Fitting a nanobody to a stress-response barrel protein

A glutamate stood out from a helix of the target, a stress-response A/B barrel domain-containing protein from Bacteroidales, offering its carboxylate as a hydrogen-bond acceptor. A nanobody aimed at this helix was varied in rounds, each built on the best design so far, called the template. All structures and outcomes here were computed rather than measured, so read every effect on binding as a prediction.

Target sequence: MYRHIVLFKFRDDIDSLNREKAFLSFKEEIEALPAIIPTIKEIEVGKNKNESEVWDICLNSLFESLEDIKAYGLHPAHQEIAAKLKPLLTSRSCVDYKSWID

Starting nanobody: EVQLVESGGGVVQPGGSLRLSCAASGFTFDYYRYYWYRQAAGIERELIAAITSRGYPLYVDSVKGRFTISRDNSENTMYLQMNSLRAEDTGLYYCARHPAGVIARGGTTDFIDSWGQGTLVTVSS

Backbone model:
């Protein structure tokens, strides 16, 4: 199994109300994707509560393979959701790693 | 008592349209996510569309651009507008409820806690 972990940081000019709206929409829409993308084994979007870090949002997901992660990234349903968040962001970071516990 | 009741099925020619309804009762409709599944004879139920609690729609490729899922929280009802119907769209159409706080898993239906009885759609020339 492979974990796909993504961190997002909002632009500084996005106020707290619009950050909250964007987070809730992104969380709800992303977490619905397993219904139509059967290769998503787990997916969760969370808000960072570590105040010493700069990241605002974490996406944590689980797939059977790196090929499934790539197909997820290219899936039109995912791209449509990601396109709405992208203009609000200043930074994104991502790691994919093999999970031996799962 | 939780109830989901589908209606609006019928017989239609290829290229025709139908609108399905899923009327909900016995719970707070607004909090849940809903799905449309369909089942052709001898085949497993297949997901065709989903709608989130905030109204965001998702579709499988085979219906995208032809079907529109929607919800009206004031009517406690979910809808499926089906346009450009094809013979392969024939089947029983079920609405399904996804409980709050449960994460969906790809390739299963074990996160669905309630199903309707189904409404039959027949597309024939």
């Amino acid at each position: 199994m492979y974990r796909h972990i993504v961190l997002f940081k909002f632009r500084d000019d996005i106020d707290s109300l619009n950050r909250e709206k964007a987070f809730l929409s992104f969380k709800e829409e992303i977490e619905a994707l397993p219904a139509i993308i059967p290769t998503i084994k787990e997916i969760e979007v969370g808000k960072n509560k570590n105040e010493s870090e700069v990241w605002d949002i974490c996406l944590n997901s689980l797939f059977e393979s790196l090929e499934d992660i790539k197909a997820y990234g290219l899936h039109p349903a995912h791209q449509e959701i990601a396109a709405k968040l992208k203009p609000l962001l200043t930074s994104r970071s991502c790691v994919d790693y093999k999970s031996w516990i799962d | 008592e939780v109830q989901l009741v589908e209606s609006g099925g019928g017989v239609v020619q290829p290229g025709g349209s139908l609108r399905l309804s899923c009327a909900a009762s016995g719970f707070t409709f607004d909090y849940y996510r809903y799905y449309w599944y369909r089942q052709a004879a001898g085949i497993e139920r297949e997901l065709i569309a989903a709608i989130t609690s905030r109204g965001y729609p998702l579709y499988v490729d085979s219906v995208k651009g032809r079907f529109t899922i929607s919800r009206d929280n004031s009517e406690n009802t979910m809808y499926l507008q089906m346009n450009s119907l094809r013979a392969e769209d024939t089947g029983l159409y079920y609405c399904a409820r996804h409980p709050a706080g449960v994460i969906a898993r790809g390739g299963t239906t074990d996160f669905i806690d309630s199903w309707g009885q189904g409404t039959l759609v027949t597309v024939s020339s």

Numbering is sequential along each chain and follows no antibody scheme. At the start, the nanobody's CDR2 residues T52, S53 and R54 all hydrogen-bonded to that glutamate, target E28. Binder Y56 reached target E29, E80 and I81, while binder L58 lay on a nonpolar patch of target A32, L33 and I36. CDR3 met the target around P34 and I40.

Round 1. S53T and R54Y replaced two binder residues that hydrogen-bonded to target E28. By the model, the variant was more likely to bind, and it became the template. T53 kept serine's bonds and added packing against E28, while Y54 lay along target S25, E28 and E29, hydrogen-bonding to E29 and the S25 backbone. Binder R33 also settled against E28, though T52 lost its bond there. Fuller coverage of the helix probably helped, but neither substitution was tested alone.

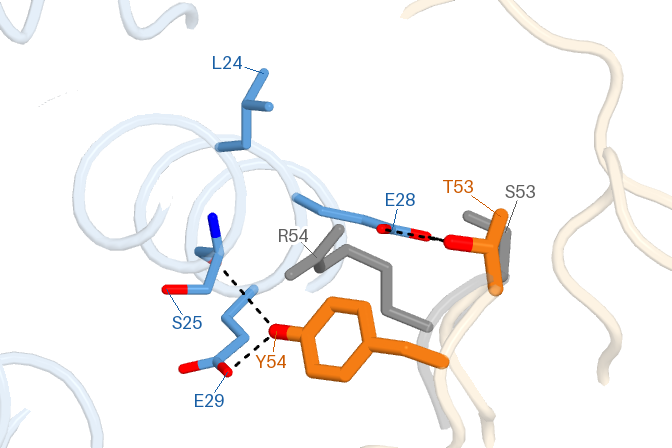
R54Y and S53T beside target S25, E28 and E29, with old side chains in gray, new ones in orange and target residues in blue. Dashes in these pictures mark polar contacts in a single prediction; only those that persist from model to model count as bonds in the text.

Round 2. Y59F removed the hydroxyl from a tyrosine that grazed target I36, and G106E replaced a glycine that shared a backbone hydrogen bond with target I40. The model rated binding far less likely, so the template stayed. No reliable pose emerged to explain why. Glycine fits tight spaces and unusual backbone angles, and glutamate may have suited neither.

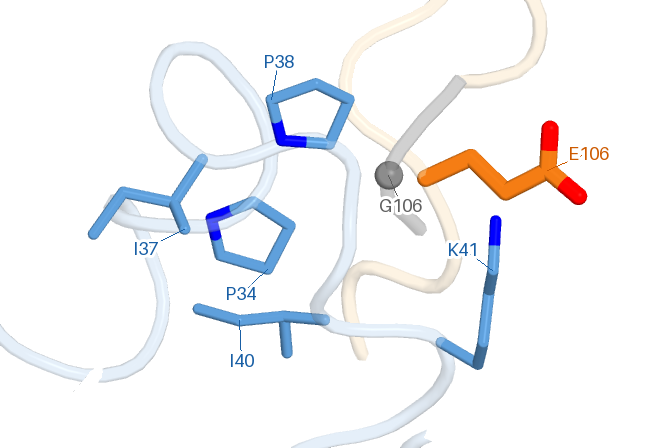
G106E near target P34, P38, I40 and K41.

Round 3. Y54R and Y56G exchanged two CDR2 tyrosines, the first lying on target S25, E28 and E29, the second touching target E29, E80 and I81. This pair was far less likely to bind in the model and was dropped. The nanobody could not be placed with confidence, plausibly because a flexible arginine and a glycine could not replace two broad aromatic surfaces.

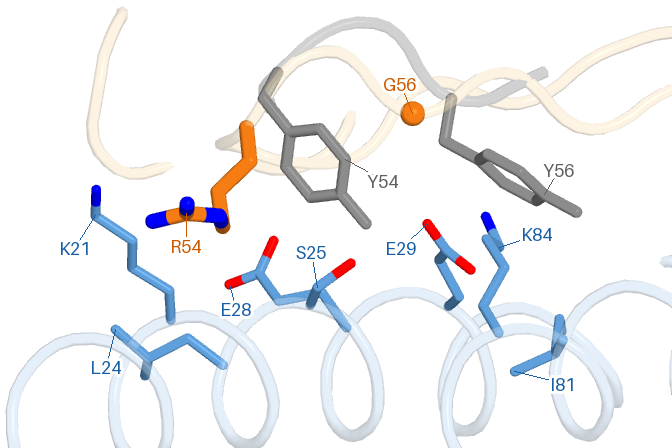
Y54R and Y56G with target S25, E28, E29, I81 and K84.

Round 4. Y54H put a smaller ring where tyrosine covered target S25, E28 and E29, and R105E reversed the charge of a residue that brushed target P34, I40 and K41. The modelled likelihood of binding fell sharply, leaving the template unchanged. With no trustworthy pose, the cause was uncertain. Histidine may have lacked tyrosine's reach, or the acidic site may have repelled an added negative charge.

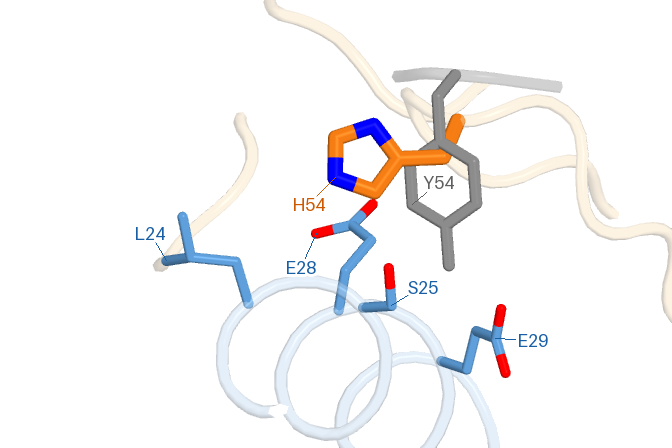
Y54H beside target S25, E28 and E29.

Round 5. In CDR3, I103K replaced an isoleucine resting on target E44, and A104V enlarged an alanine on target P34. Binding became more likely by the model, and both substitutions were carried forward. V104 covered target P34 and A35, while K103 only skimmed target I43 and E44. Binder R33 and K64 gained salt bridges to target E28 and E80 respectively, and Y56 reached target K84. Binder Y35 lost its packing on target A35, and G106 its bond to target I40. Valine's added nonpolar contact may have contributed, though much shifted at once.

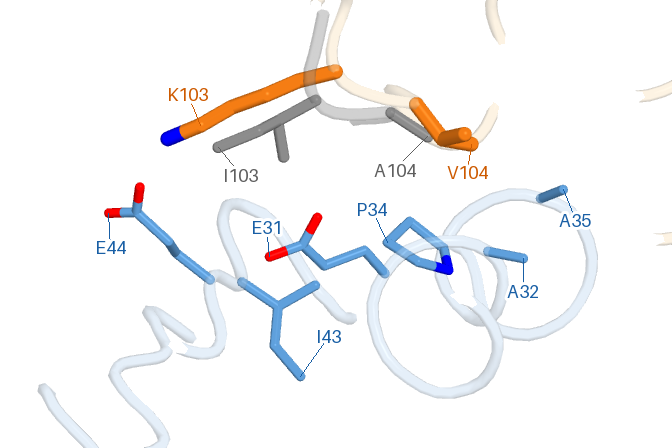
A104V and I103K with target P34, A35, I43 and E44.

Round 6. Y54R and Y56G were tried on the updated template, where Y54 still covered target S25, E28 and E29, and Y56 leaned on target E29, I81 and K84. Again the model found the variant far less likely to bind, and it was set aside. No convincing complex formed, suggesting that the revised CDR3 could not make up for the missing rings.

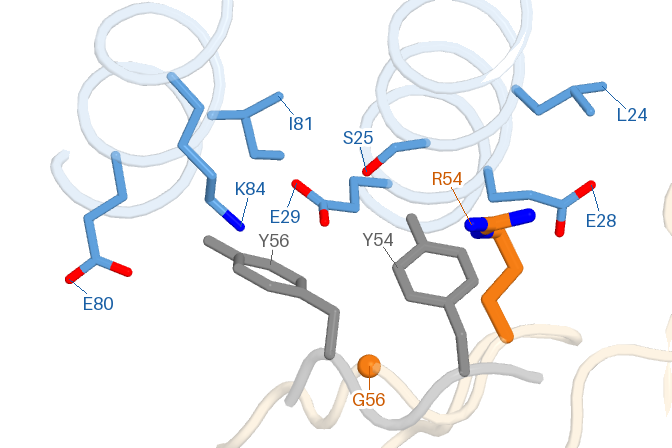
Y54R and Y56G near target S25, E28, E29, E80, I81 and K84.

Round 7. R33K changed the CDR1 arginine salt-bridged to target E28, and V104Y put a large ring in place of the valine on target P34 and A35. The result was far less likely to bind, by the model, and the template held. K33 still touched E28 but made no salt bridge, and Y104 met the same residues as valine. Tyrosine may have been too bulky there, but these modest contact changes did not explain so large a drop.

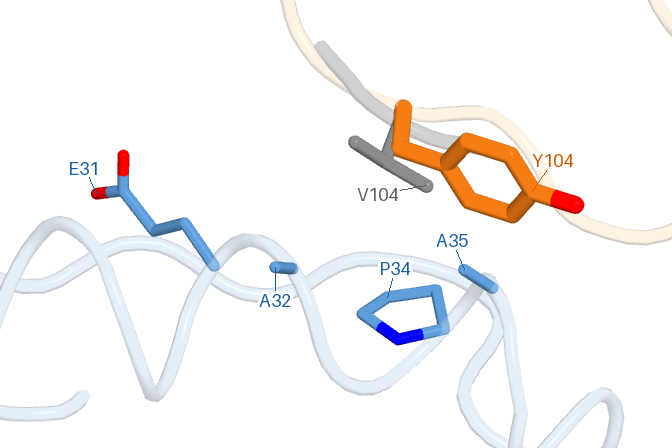
V104Y beside target E31, A32, P34 and A35.

Round 8. T52I replaced a threonine lying against target E28, while Y54R removed the ring spanning target S25, E28 and E29. The model judged this variant less likely to bind, and it was not kept. I52 touched both glutamates, but R54 made only a hydrogen bond to S25. Despite its complementary charge, arginine apparently offered this acidic helix less than tyrosine had, even with binder Y56 regaining its bond to target E80.

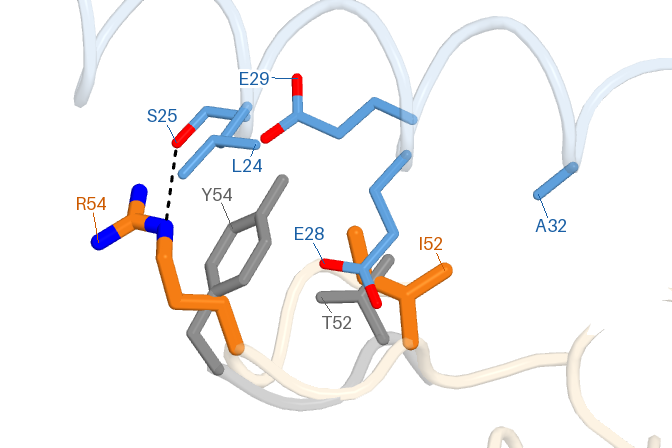
Y54R and T52I with target S25, E28, E29 and A32.

Round 9. L58I reshaped the leucine seated on target A32, L33 and I36, and G106F added a ring where glycine lightly touched target P34 and P38. Predicted binding was far less likely, so neither was retained. The model gave no dependable pose. Isoleucine branches closer to the backbone and may have fitted the patch poorly, or phenylalanine may have crowded CDR3.

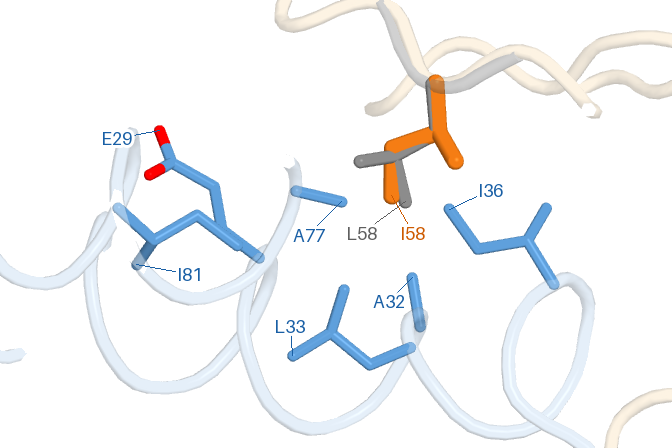
L58I, with the variant laid onto the earlier design's pose, near target A32, L33, I36 and I81.

Round 10. R33K altered the salt-bridge partner of target E28, and Y35R replaced a tyrosine in faint contact with target A35. The template remained, as the model made this pair far less likely to bind. No clear arrangement of the chains emerged. A charge beside nonpolar A35 could have been costly, although R33K, shared with round 7, was also a suspect.

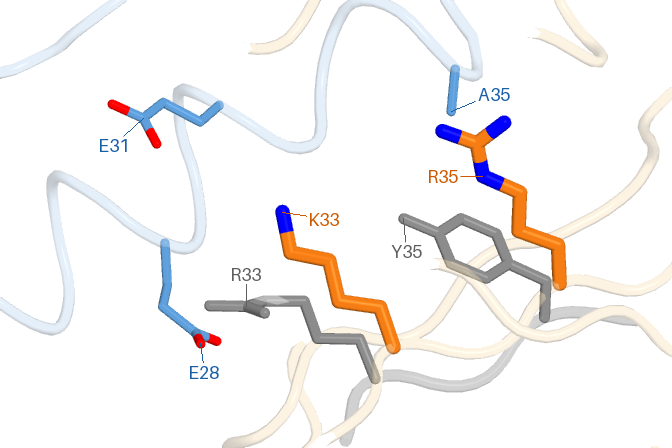
R33K and Y35R near target E28, E31 and A35.

Round 11. T53Y enlarged the threonine hydrogen-bonded to target E28, and Y56W enlarged the tyrosine on target E29, I81 and K84. By the model, the chance of binding dropped steeply, and the variant was discarded. Its pose was too uncertain to read, but either larger ring might have pushed CDR2 away from the target.

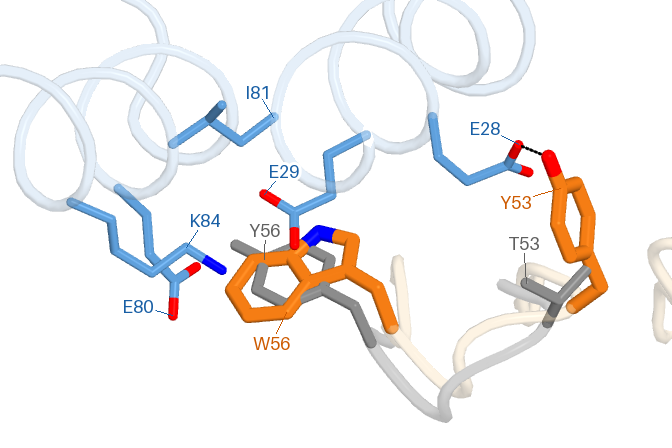
Y56W and T53Y with target E28, E29, E80, I81 and K84.

Round 12. T53S and V104A restored two starting residues, trimming side chains that touched target E28 and target P34 and A35, respectively. This made binding less likely in the model, and the template stood. S53 kept the hydrogen bonds, but both it and binder R33 lacked packing on E28, and A104 reached only P34. Binder Y35 and G106 recovered their starting contacts, which apparently did not offset the lost methyl groups.

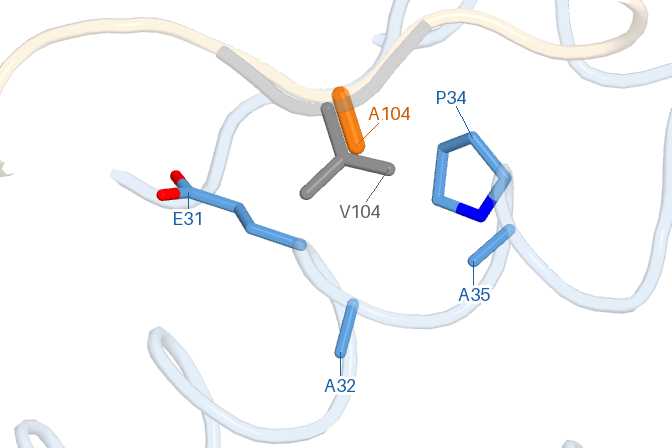
V104A beside target A32, P34 and A35.

Round 13. T53W put tryptophan in place of the threonine bonded to target E28, and K103N neutralized a lysine at the fringe of target I43 and E44. The variant came out far less likely to bind by the model and went no further. It had no reliable pose. Taken with round 11, this hinted that binder position 53 had little room for a ring, though losing a positive charge may also have mattered.

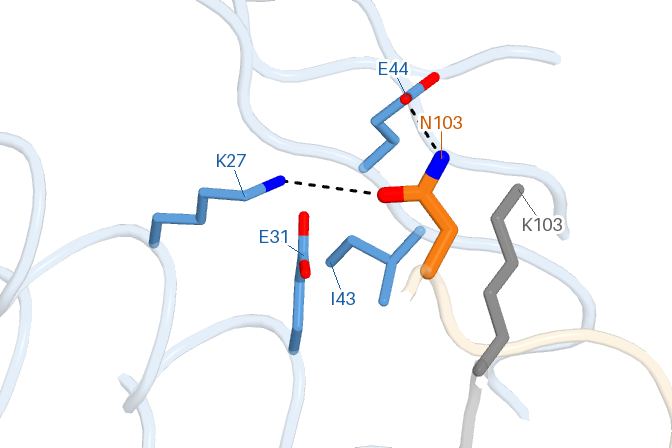
K103N near target K27, E31, I43 and E44.

Round 14. T52R lengthened a residue resting on target E28, and L58I again changed the leucine on target A32, L33 and I36. Modelled binding was far less likely, and the template was kept. The chains found no convincing fit. Arginine may have been too long for its position, while the parallel with round 9 cast suspicion on isoleucine without isolating it.

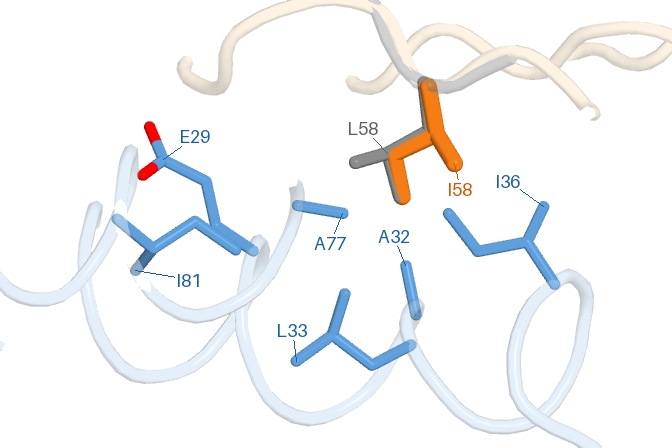
L58I, with the variant superimposed on the earlier design's pose, beside target A32, L33 and I36.

Round 15. R33L swapped the arginine salt-bridged to target E28 for a nonpolar residue, and P99R replaced a CDR3 proline that had no consistent target contact. The model found this variant far more likely to bind, making it the new template. L33 lay against E28 without a salt bridge, and R99 made no lasting contact either, so the contacts did not explain the gain. Leucine may have fitted more snugly, or replacing proline may have let CDR3 settle differently.

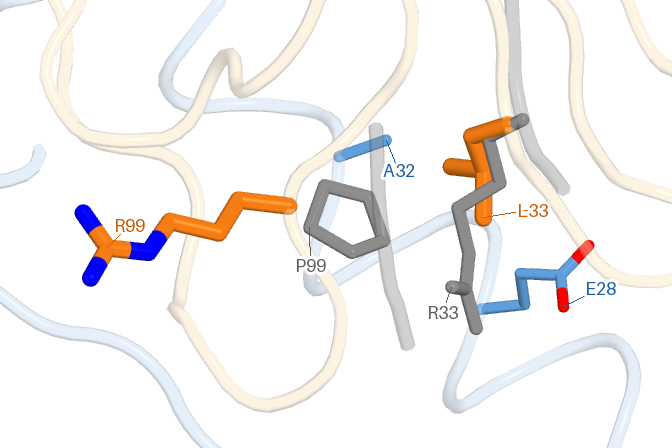
R33L and P99R with target E28 and A32.

Round 16. Y54N and Y56Q put amides in place of the rings covering target S25, E28 and E29 and target E29, E80 and I81. By the model, the variant was less likely to bind, and the template stayed. N54 hydrogen-bonded to target S25 and E29, while Q56 touched E29 and bonded to target K84. Much of the packing was gone, suggesting that polar contacts alone could not stand in for the rings.

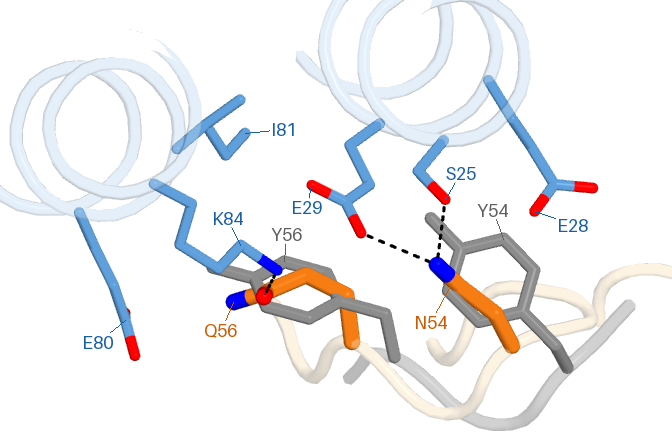
Y56Q and Y54N near target S25, E28, E29, I81 and K84.

The best design overall came from round 15 and carried R33L, S53T, R54Y, P99R, I103K and A104V. By the model, it was far more likely to bind than the start, and its interface was predicted with confidence.

Final nanobody: EVQLVESGGGVVQPGGSLRLSCAASGFTFDYYLYYWYRQAAGIERELIAAITTYGYPLYVDSVKGRFTISRDNSENTMYLQMNSLRAEDTGLYYCARHRAGVKVRGGTTDFIDSWGQGTLVTVSS

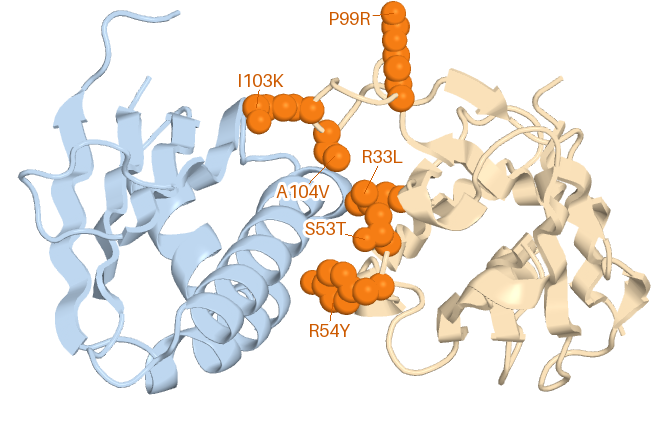
The whole final complex, with the target in pale blue, the binder in pale orange and side chains that differ from the start as orange spheres.

Against this target, the predictions favored a binder that combined close packing with hydrogen bonds around target E28 and E29. CDR2 carried most of that interface, with compact threonines at 52 and 53, tyrosines at 54 and 56, and leucine at 58 on target A32, L33 and I36. Binder L47, V60 and V104 extended the nonpolar cover over target P34, A35 and I36, and binder K103 formed a salt bridge with target E44 in the final model. Leucine at binder position 33 and arginine at 99 were favored as a pair.

The predictions disfavored variants that removed the binder's rings at 54 and 56, put bulky aromatics at 53 or 104, used isoleucine at 58 or replaced glycine at 106, although each of these came with a second substitution. Variants with arginine at binder position 35, 52 or 54 also fared poorly, suggesting that even on this acidic surface, a side chain's fit mattered more than an opposite charge.